Target: HTH arsR-type domain-containing protein, from Pseudomonadota: MLESDVQPLSAGQVEDVAEVFRLLGEPNRLRIVLACLDGAHEVGEIVERLGLSQSLTSHHLRLLRTARILRAERRGRHVAYALDDDHVRDVVANMVAHLTEAHDHHGHSHPPHDGDLDQSEGAER
Starting nanobody: EVQLVESGGGLVQAGGSLRLSCVASGITLGGKMNAWYRQPPGNERDWVATIFSGFTDYADSVKGRFTVSRDNAKNTLYLQMNSLEPEDTATYYCWDVSKNIWGQGTLVTVSS

Modelled complex:
């Protein structure tokens, strides 16, 4: 057992940690957290990137903020969301790396195409 | 059977106070994220407050006037509402996020 840096968790603290993982286990909340790995984003940017409704996105952002998974940053009259700290970032990024590195290269490629798809000139219907 | 039951609603004059309670049975609220929502007449449900692990968060429209709290020994979620305004008139619902369970609501009417 590590001494001063890590203390045994109380039963209540274990439940708190478990709830954080349950919150991250919801796919739309996870997609939002993943979208924030590269920095802070406003609600509208997250909505546009993920194709979720604004109300659903705001709903999830409130939960993630209360859980201290994300933090809100005031930028003038706008609010941006970022990962709360490097611990949260490391947990999420390491799990992604674990899963993507554990696959061999079957479906894995270096896809630069997200921007290309966004620049499609197709008609809006 | 899992239930959330809200109480404490009623008619109050503007500037008054009410304390809402949400008693849980069949589920333990401690260690969970819980929230209060409200549905004004003829409108969609609006977020009011969220509580988790001692952290609280509030809608801008109620910040400074409303306080969410939880008593784990009584398995009860509370909403203290002060300085009530007619715009606070709504049915108030408690919600357990992880189980996605809602109460049946308690009506608050604020008269001018």
């Amino acid at each position: 057992m590590l001494e001063s840096d890590v203390q045994p968790l109380s039963a209540g603290q274990v439940e708190d940690v478990a709830e954080v993982f349950r919150l991250l286990g919801e796919p739309n909340r996870l997609r939002i957290v993943l979208a924030c790995l590269d920095g802070a984003h406003e609600v509208g940017e997250i909505v546009e990137r993920l194709g979720l409704s604004q109300s659903l996105t705001s709903h999830h952002l409130r939960l993630l903020r209360t859980a201290r998974i994300l933090r809100a940053e005031r930028r003038g009259r706008h609010v941006a969301y970022a990962l709360d700290d490097d611990h949260v970032r490391d947990v999420v990024a390491n799990m992604v790396a674990h899963l993507t590195e554990a696959h061999d290269h079957h479906g894995h490629s270096h896809p630069p195409h997200d921007g290309d798809l966004d620049q499609s000139e197709g008609a809006e219907r | 059977e899992v239930q959330l039951v809200e109480s404490g609603g009623g008619l109050v004059q503007a500037g008054g106070s009410l304390r809402l309670s949400c008693v849980a049975s069949g589920i333990t609220l401690g260690g969970k994220m819980n929230a209060w929502y409200r549905q004004p007449p003829g409108n969609e449900r609006d977020w009011v407050a969220t509580i988790f692990s001692g952290f609280t968060d509030y809608a801008d429209s109620v910040k400074g006037r409303f306080t969410v709290s939880r008593d784990n020994a009584k398995n009860t979620l509370y909403l203290q509402m002060n300085s009530l305004e007619p715009e606070d008139t709504a049915t108030y619902y408690c919600w357990d996020v992880s189980k996605n369970i809602w109460g049946q609501g308690t009506l608050v009417t604020v008269s001018s």

Nothing here was measured: the structures are models, and each change in binding is a computed estimate of how well the modelled interface holds together.

### Mutant 1: I51V and D57G

This mutant combined two CDR2 mutations, I51V and D57G, and was predicted to bind far more weakly than the starting design, which remained the parent. In the parent, I51 only grazed the target's T66. D57 did more, forming a salt bridge with the target's R65 and resting against R65 and T66. The model could not place the mutant with confidence, so its new contacts can't be read. Glycine has no side chain to offer R65, and losing that charge pair probably hurt, though the two mutations were not tested apart.

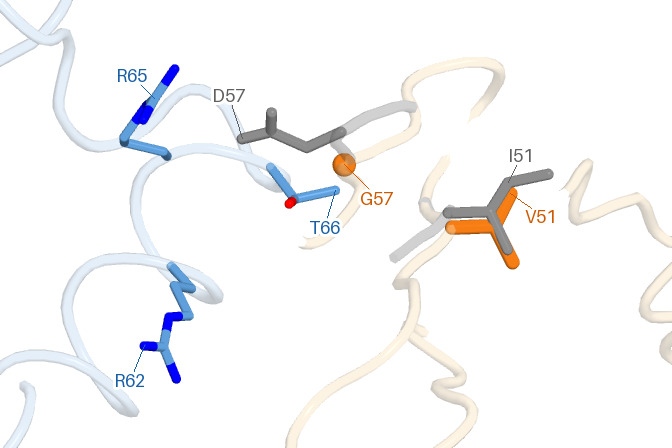
Close-up of I51V and D57G near target residues R62, R65 and T66, with the old side chains in gray, the new ones in orange and the target in blue. Here and below, any dashes link polar atoms that lie close in one sampled model; some don't hold up in repeat predictions, and the text doesn't count them.

### Mutant 2: S53R and S98W

S53R in CDR2 was paired with S98W in CDR3. The mutant was predicted to bind more weakly, so the parent stayed the same. S53 had hydrogen-bonded to the target's D16; R53 still lay against D16 but lost that bond. S98 had hydrogen-bonded to E19, whereas W98 sat against R22 instead. Elsewhere, the M33 backbone lost its hydrogen bond to E19, Y37 lost its bond to H59, and F52 no longer touched D16. Tryptophan is much larger than serine and cannot replace its hydroxyl group, which may be why the polar contacts around E19 suffered.

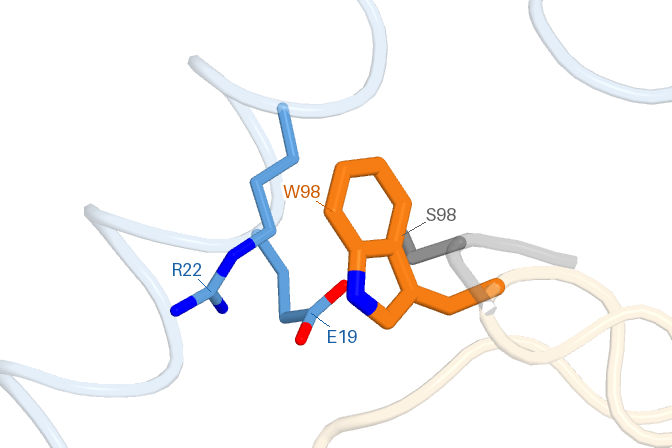
Close-up of S98W beside target residues E19 and R22.

### Mutant 3: F52H and S98P

Here F52H in CDR2 came together with S98P in CDR3, and binding was predicted to be far weaker. The parent was kept. F52 had been a broad contact, lying against the target's D16, E19, V20 and A67, while S98 hydrogen-bonded to E19. No trustworthy placement came out of the model for the mutant. Histidine is more polar than phenylalanine and probably suits V20 and A67 less well, while proline lacks the hydroxyl that S98 used. Either loss could have contributed.

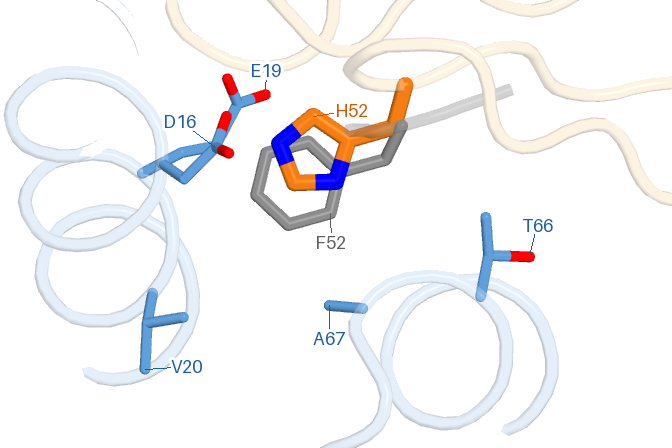
Close-up of F52H with target residues D16, E19, V20, T66 and A67.

### Mutant 4: T50R and D57N

Both mutations, T50R and D57N, fell in CDR2. The prediction was far weaker binding, and the parent did not change. T50 had rested on the target's T66, next to the R65 that D57 held through its salt bridge. The modelled position of the mutant was too uncertain to show what R50 or N57 would touch. Asparagine is close to aspartate in size but carries no charge, so the likeliest loss is the ionic pairing with R65. The effect of T50R cannot be separated from it.

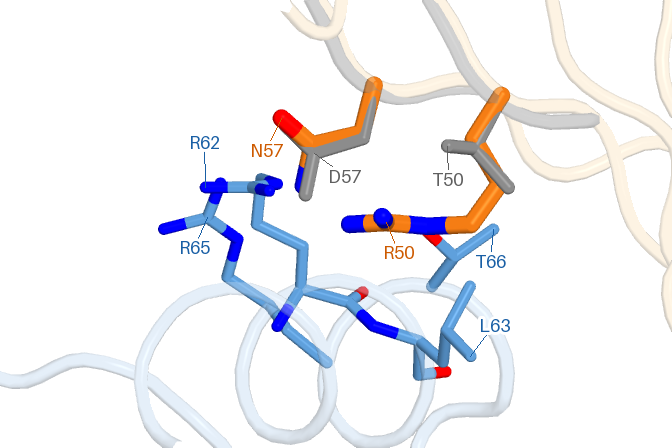
Close-up of T50R and D57N, laid onto the earlier design's pose, with target residues R62, L63, R65 and T66.

### Mutant 5: F52W and D57N

D57N appeared again, this time with F52W, also in CDR2. This mutant too was predicted to bind far more weakly, leaving the parent in place. F52 had covered D16, E19, V20 and A67 on the target, and D57 had paired with R65. Once more the model gave no dependable placement, so whether W52 could cover the same patch was left open here. Tryptophan keeps the aromatic character, which makes the lost charge at position 57 the plainer suspect, but only as an inference.

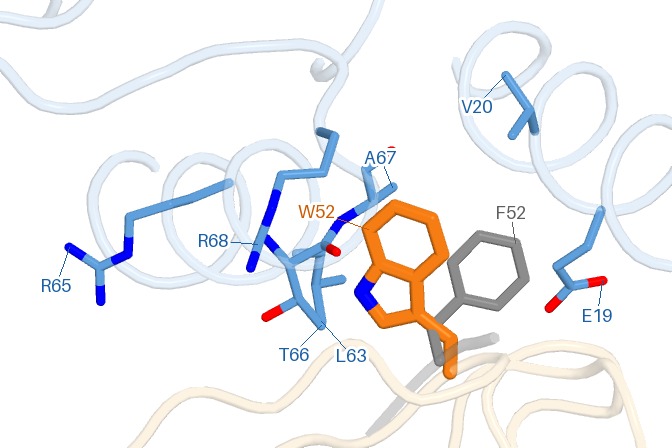
Close-up of F52W, laid onto the earlier design's pose, with target residues E19, V20, L63, R65, T66, A67 and R68.

### Mutant 6: F52V and D57T

The same two CDR2 positions were changed to F52V and D57T. Predicted binding fell far below that of the parent, which was retained. The parent's F52 reached four target residues, D16, E19, V20 and A67, and its D57 held R65 and touched T66. The mutant had no reliable modelled position. Valine is hydrophobic but much smaller than phenylalanine, and threonine is uncharged, so this pair probably gave up both contact area and the salt bridge.

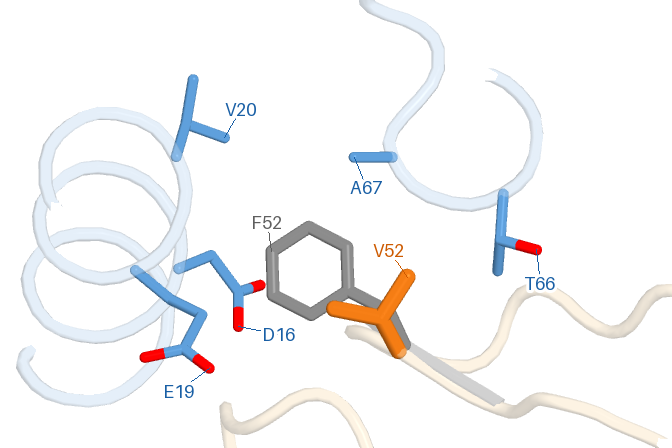
Close-up of F52V, laid onto the earlier design's pose, with target residues D16, E19, V20, T66 and A67.

### Mutant 7: F52S and F55L

Two CDR2 phenylalanines were replaced, by F52S and F55L. The mutant was predicted to bind far more weakly, and the parent carried on unchanged. F52 had lain across D16, E19, V20 and A67, while F55 had rested against the target's R68. Neither new side chain could be located with confidence. Serine is small and polar, a poor match for the hydrophobic part of the surface F52 had covered, which may account for much of the loss. What F55L contributed is unknown.

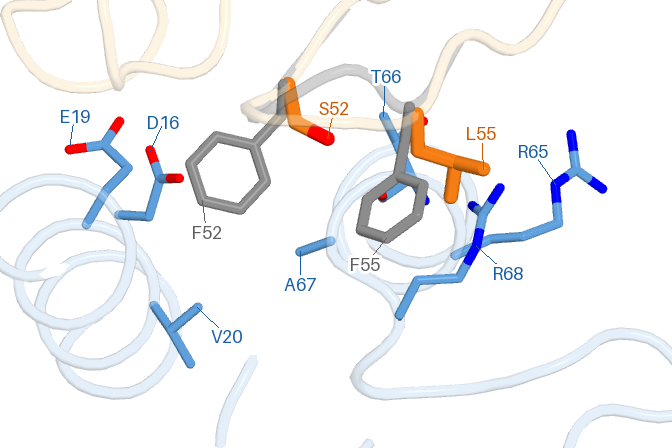
Close-up of F52S and F55L, laid onto the earlier design's pose, with target residues D16, E19, V20, R65, T66, A67 and R68.

### Mutant 8: S53K and D57W

This CDR2 pair, S53K and D57W, was predicted to bind far more weakly; the parent stood. S53 had hydrogen-bonded to the target's D16, and D57 had made its salt bridge with R65. A lysine near D16 might look attractive on charge alone, but the model gave no confident placement to show whether it paired. Tryptophan is large and uncharged, so it could not keep the ionic bond to R65, a probable part of the loss.

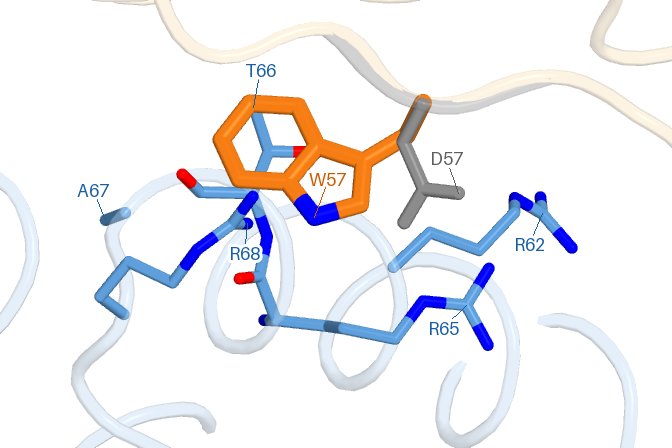
Close-up of D57W, laid onto the earlier design's pose, with target residues R62, R65, T66, A67 and R68.

### Mutant 9: D57A and W95M

D57A in CDR2 was joined by W95M in CDR3. Predicted binding was far weaker, so the parent was kept. W95 had lain against the target's H59 and L63, while D57 held R65. With the mutant's placement unresolved, no replacement contacts can be described. Alanine removes the charge at 57 and methionine removes an aromatic ring at 95; both may matter, and this mutant cannot say which mattered more.

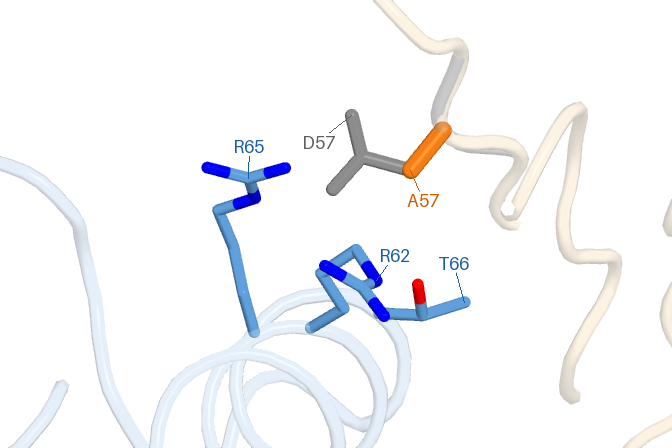
Close-up of D57A, laid onto the earlier design's pose, with target residues R62, R65 and T66.

### Mutant 10: G30S and F55N

G30S in CDR1 and F55N in CDR2 were made together. This mutant was predicted to bind more tightly and became the new parent. Position 30 had no lasting contact with the target before or after. At 55, phenylalanine had rested against R68, whereas the asparagine side chain hydrogen-bonded to the backbone of T66. A polar side chain can satisfy a polar backbone in a way phenylalanine cannot, so F55N offers the more visible explanation, although G30S was not tested separately.

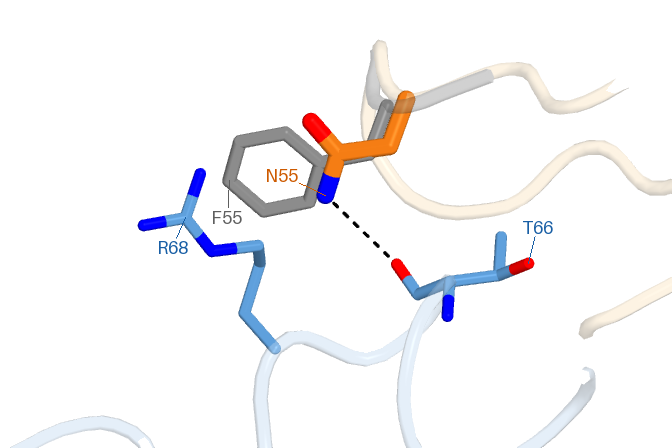
Close-up of F55N with target residues T66 and R68.

### Mutant 11: M33L and S98L

M33L in CDR1 was combined with S98L in CDR3. Binding was predicted to be weaker, and the parent with S30 and N55 was kept. L33 preserved the backbone hydrogen bond to E19 and the contacts with L23 and L63, but lost those with T66 and A67. L98 gave up serine's hydrogen bond to E19 and lay against E19, R22 and L23. K32 gained a salt bridge with E15, while Y37 lost its hydrogen bond to H59 and W95 its contact with L63. The losses may have outweighed the gains, but the contacts do not show which mutation was responsible.

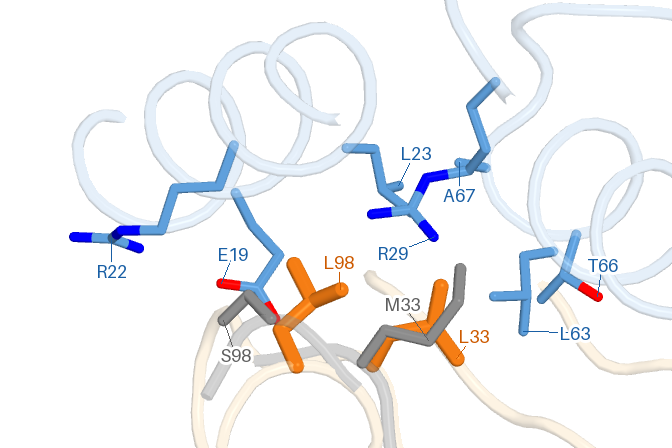
Close-up of M33L and S98L with target residues E19, R22, L23, R29, L63, T66 and A67.

### Mutant 12: S98L and K99R

S98L returned, now beside K99R, its neighbor in CDR3. The mutant was predicted to bind more tightly and became the new parent. L98 again exchanged a hydrogen bond to E19 for contact with E19, R22 and L23. K99 had made no lasting contact; R99 formed a salt bridge with E19, despite also sitting near the similarly charged R22. S53 and N55 gained contact with D16 and T66 respectively, while Y37 and W95 lost the same contacts as in the previous mutant. The new charge pair with E19 probably helped, but S98L and K99R were not separated.

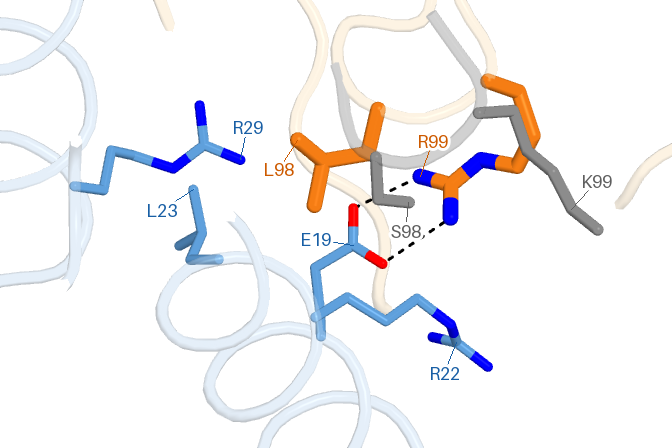
Close-up of S98L and K99R with target residues E19, R22, L23 and R29.

### Mutant 13: S30K and G31D

Two neighboring CDR1 residues were changed, S30K and G31D. This mutant was predicted to bind more weakly than the parent, which stayed in place. S30 had brushed E15, and K30 made only a slight contact with G12. G31 had lightly touched E15, D16 and E19; D31 pressed more firmly against G12, E15 and D16. That put a negative side chain beside a negative part of the target, a likely source of repulsion. S53 also lost its packing contact with D16.

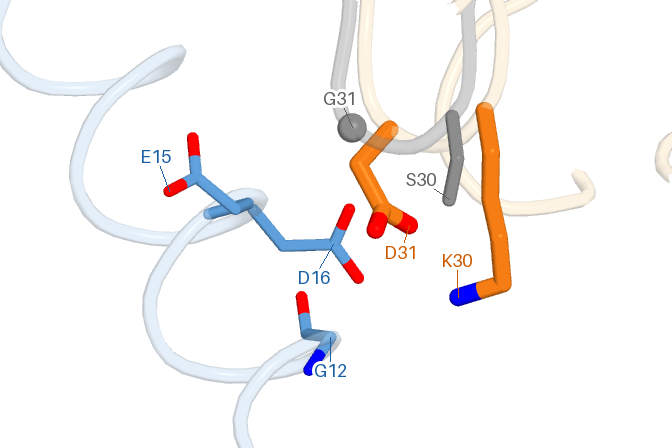
Close-up of S30K and G31D with target residues G12, E15 and D16.

### Mutant 14: T50D and R99I

T50D in CDR2 was paired with R99I in CDR3. The prediction was far weaker binding, and the parent was unchanged. T50 had rested on T66, and R99 had formed a salt bridge with E19 while lying near R22. The model found no dependable placement for the mutant. Isoleucine has no charge with which to hold E19, so losing that pairing is a reasonable explanation, but T50D may have done as much harm or more.

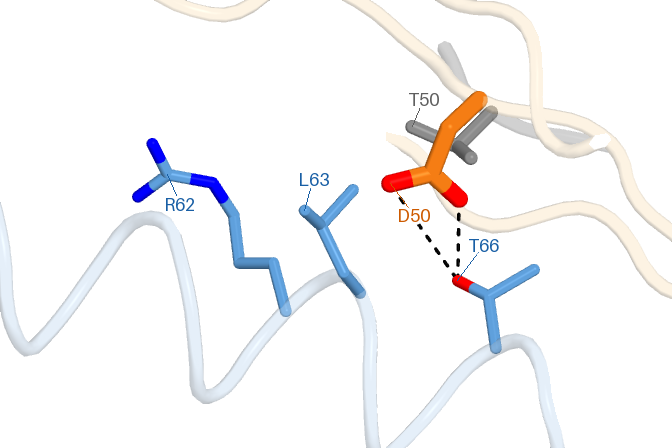
Close-up of T50D with target residues R62, L63 and T66.

### Mutant 15: S30V and F52W

S30V in CDR1 accompanied F52W in CDR2. Binding was predicted to be weaker, so the parent was retained. V30 made only slight contact, with G12 and E15. This time W52 could be placed, and it covered the same four target residues as F52: D16, E19, V20 and A67. K32 gained a salt bridge with E15 but left E19, and S53 lost its packing against D16. The contacts give no clear reason for the weaker prediction.

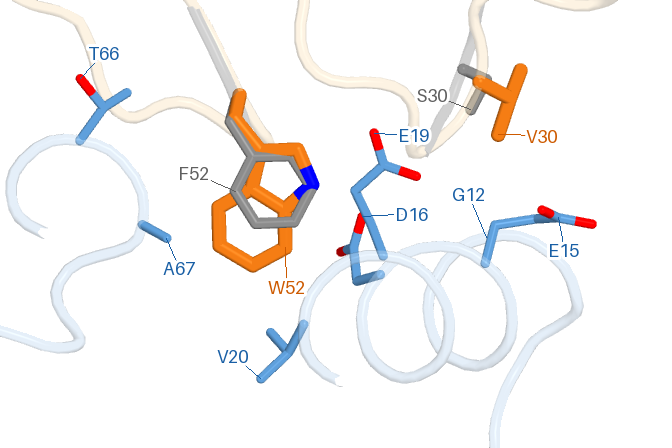
Close-up of S30V and F52W, with the old binder laid onto the new pose and target residues G12, E15, D16, E19, V20, T66 and A67.

### Mutant 16: G31D and L98R

G31D in CDR1 came with L98R in CDR3. The mutant was predicted to bind far more weakly, and the parent remained. D31 lay against E15, a residue of the same charge. L98 had touched E19, R22 and L23, but R98 kept only R22, also of like charge. The M33 backbone lost its hydrogen bond to E19, and R99 lost its salt bridge there. Both mutations placed matching charges together, so repulsion at either site, or both, is a likely cause.

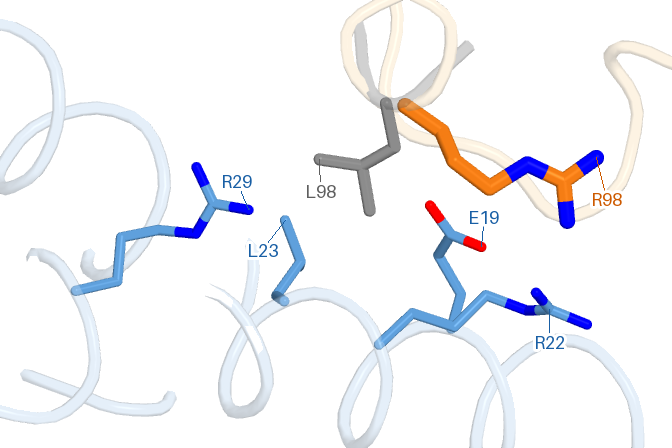
Close-up of L98R with target residues E19, R22, L23 and R29.

### Mutant 17: D57Y and L98N

D57Y in CDR2 and L98N in CDR3 were tested together, with far weaker binding predicted. The parent was kept. D57 still held R65 through a salt bridge in this parent, and L98 lay against E19, R22 and L23. The mutant's position could not be modelled with confidence. Tyrosine carries no negative charge for R65, and asparagine is a more polar partner for L23 than leucine, so both changes plausibly cost something.

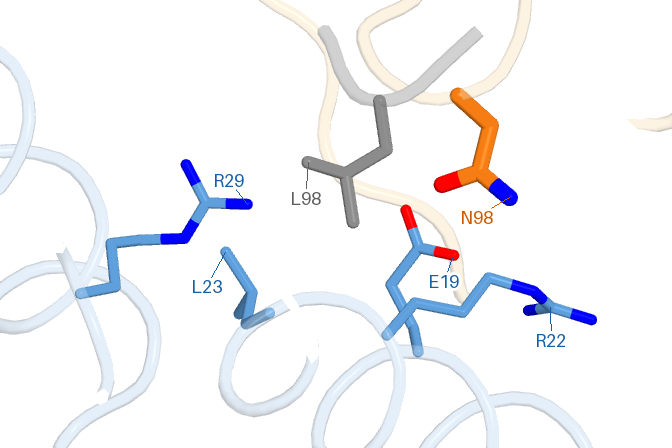
Close-up of L98N, laid onto the earlier design's pose, with target residues E19, R22, L23 and R29.

### Mutant 18: N55F and R99K

N55F in CDR2 and R99K in CDR3 restored the starting residues at both positions. The mutant was predicted to bind more weakly, and the parent did not change. F55 kept contact with R68 but lost the hydrogen bond to the T66 backbone. K99 made no lasting contact, so the salt bridge with E19 disappeared. D57 gained hydrogen bonds and packing at T66, apparently not enough to compensate. Lysine has the same charge as arginine, so charge alone does not explain the difference at 99.

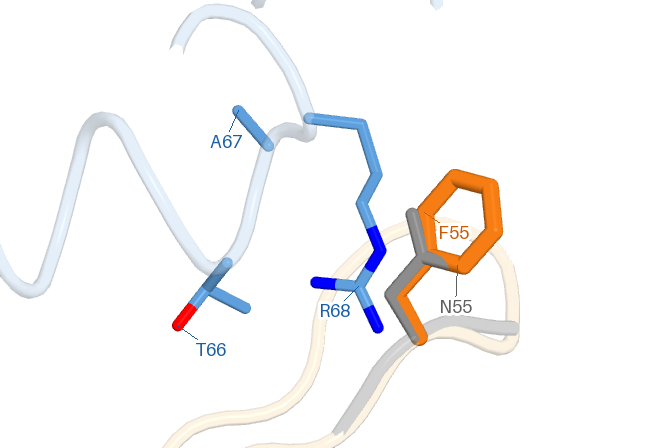
Close-up of N55F with target residues T66, A67 and R68.

### Mutant 19: S53A and D57K

The CDR2 mutations S53A and D57K were combined, and predicted binding was far weaker. The parent was kept. S53 had hydrogen-bonded to D16, which alanine cannot do, and D57 had paired with R65. No confident placement emerged for the mutant. Lysine reverses the charge at 57 and would be expected to repel R65 rather than hold it, though the loss at 53 may have added to the damage.

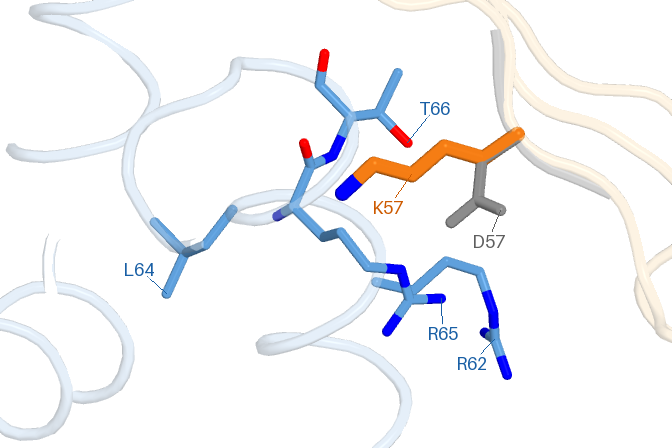
Close-up of D57K, laid onto the earlier design's pose, with target residues R62, L64, R65 and T66.

### The final design

The best design was the parent from mutant 12, carrying G30S, F55N, S98L and K99R. It was predicted to bind far more tightly than the starting nanobody.

Final nanobody: EVQLVESGGGLVQAGGSLRLSCVASGITLSGKMNAWYRQPPGNERDWVATIFSGNTDYADSVKGRFTVSRDNAKNTLYLQMNSLEPEDTATYYCWDVLRNIWGQGTLVTVSS

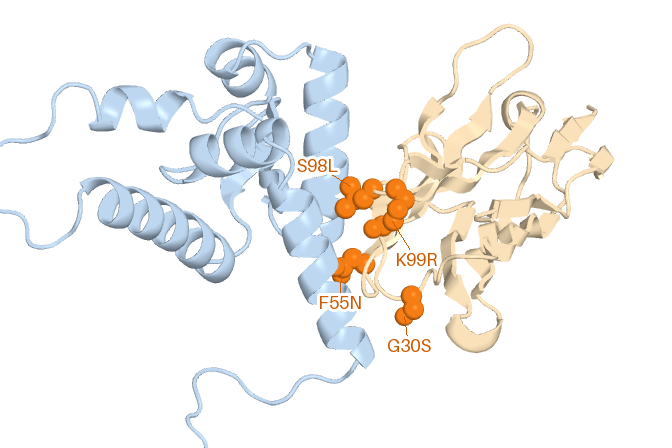
The whole final complex, with the target in pale blue, the binder in pale orange and the side chains that differ from the start shown as orange spheres.

### What this target wants from a binder

The predictions favor a binder that matches a mixed surface: acidic at E15, D16 and E19, basic at R22, R62, R65 and R68, with hydrophobic ground at V20, L23, L63 and A67.

Position 57 gives the most consistent lesson. Aspartate pairs with R65, and every replacement tried, whether small, polar, aromatic or positive, came with a far weaker prediction. Each had a partner mutation, so the evidence is strong but not isolated. At 52, the predictions favor phenylalanine. Tryptophan can cover the same patch, but neither mutant carrying it improved. Serine at 53 is also worth keeping: arginine, lysine and alanine all appeared in weaker mutants, even though a positive charge near D16 sounds appealing.

At 55, asparagine looks better than phenylalanine because it can hydrogen-bond to the T66 backbone. At 99, arginine is favored for its salt bridge with E19. Leucine at 98 suits the ground around R22 and L23, but its benefit appeared only alongside R99; with M33L, the prediction was weaker. Tryptophan, proline, arginine and asparagine at 98 all accompanied losses.

Threonine at 50, methionine at 33 and tryptophan at 95 are best left alone until tested singly. Position 30 makes little contact, and serine is the best-supported choice there. Above all, avoid negative charge at 31, which faces E15 and D16, and positive charge at 98, which faces R22.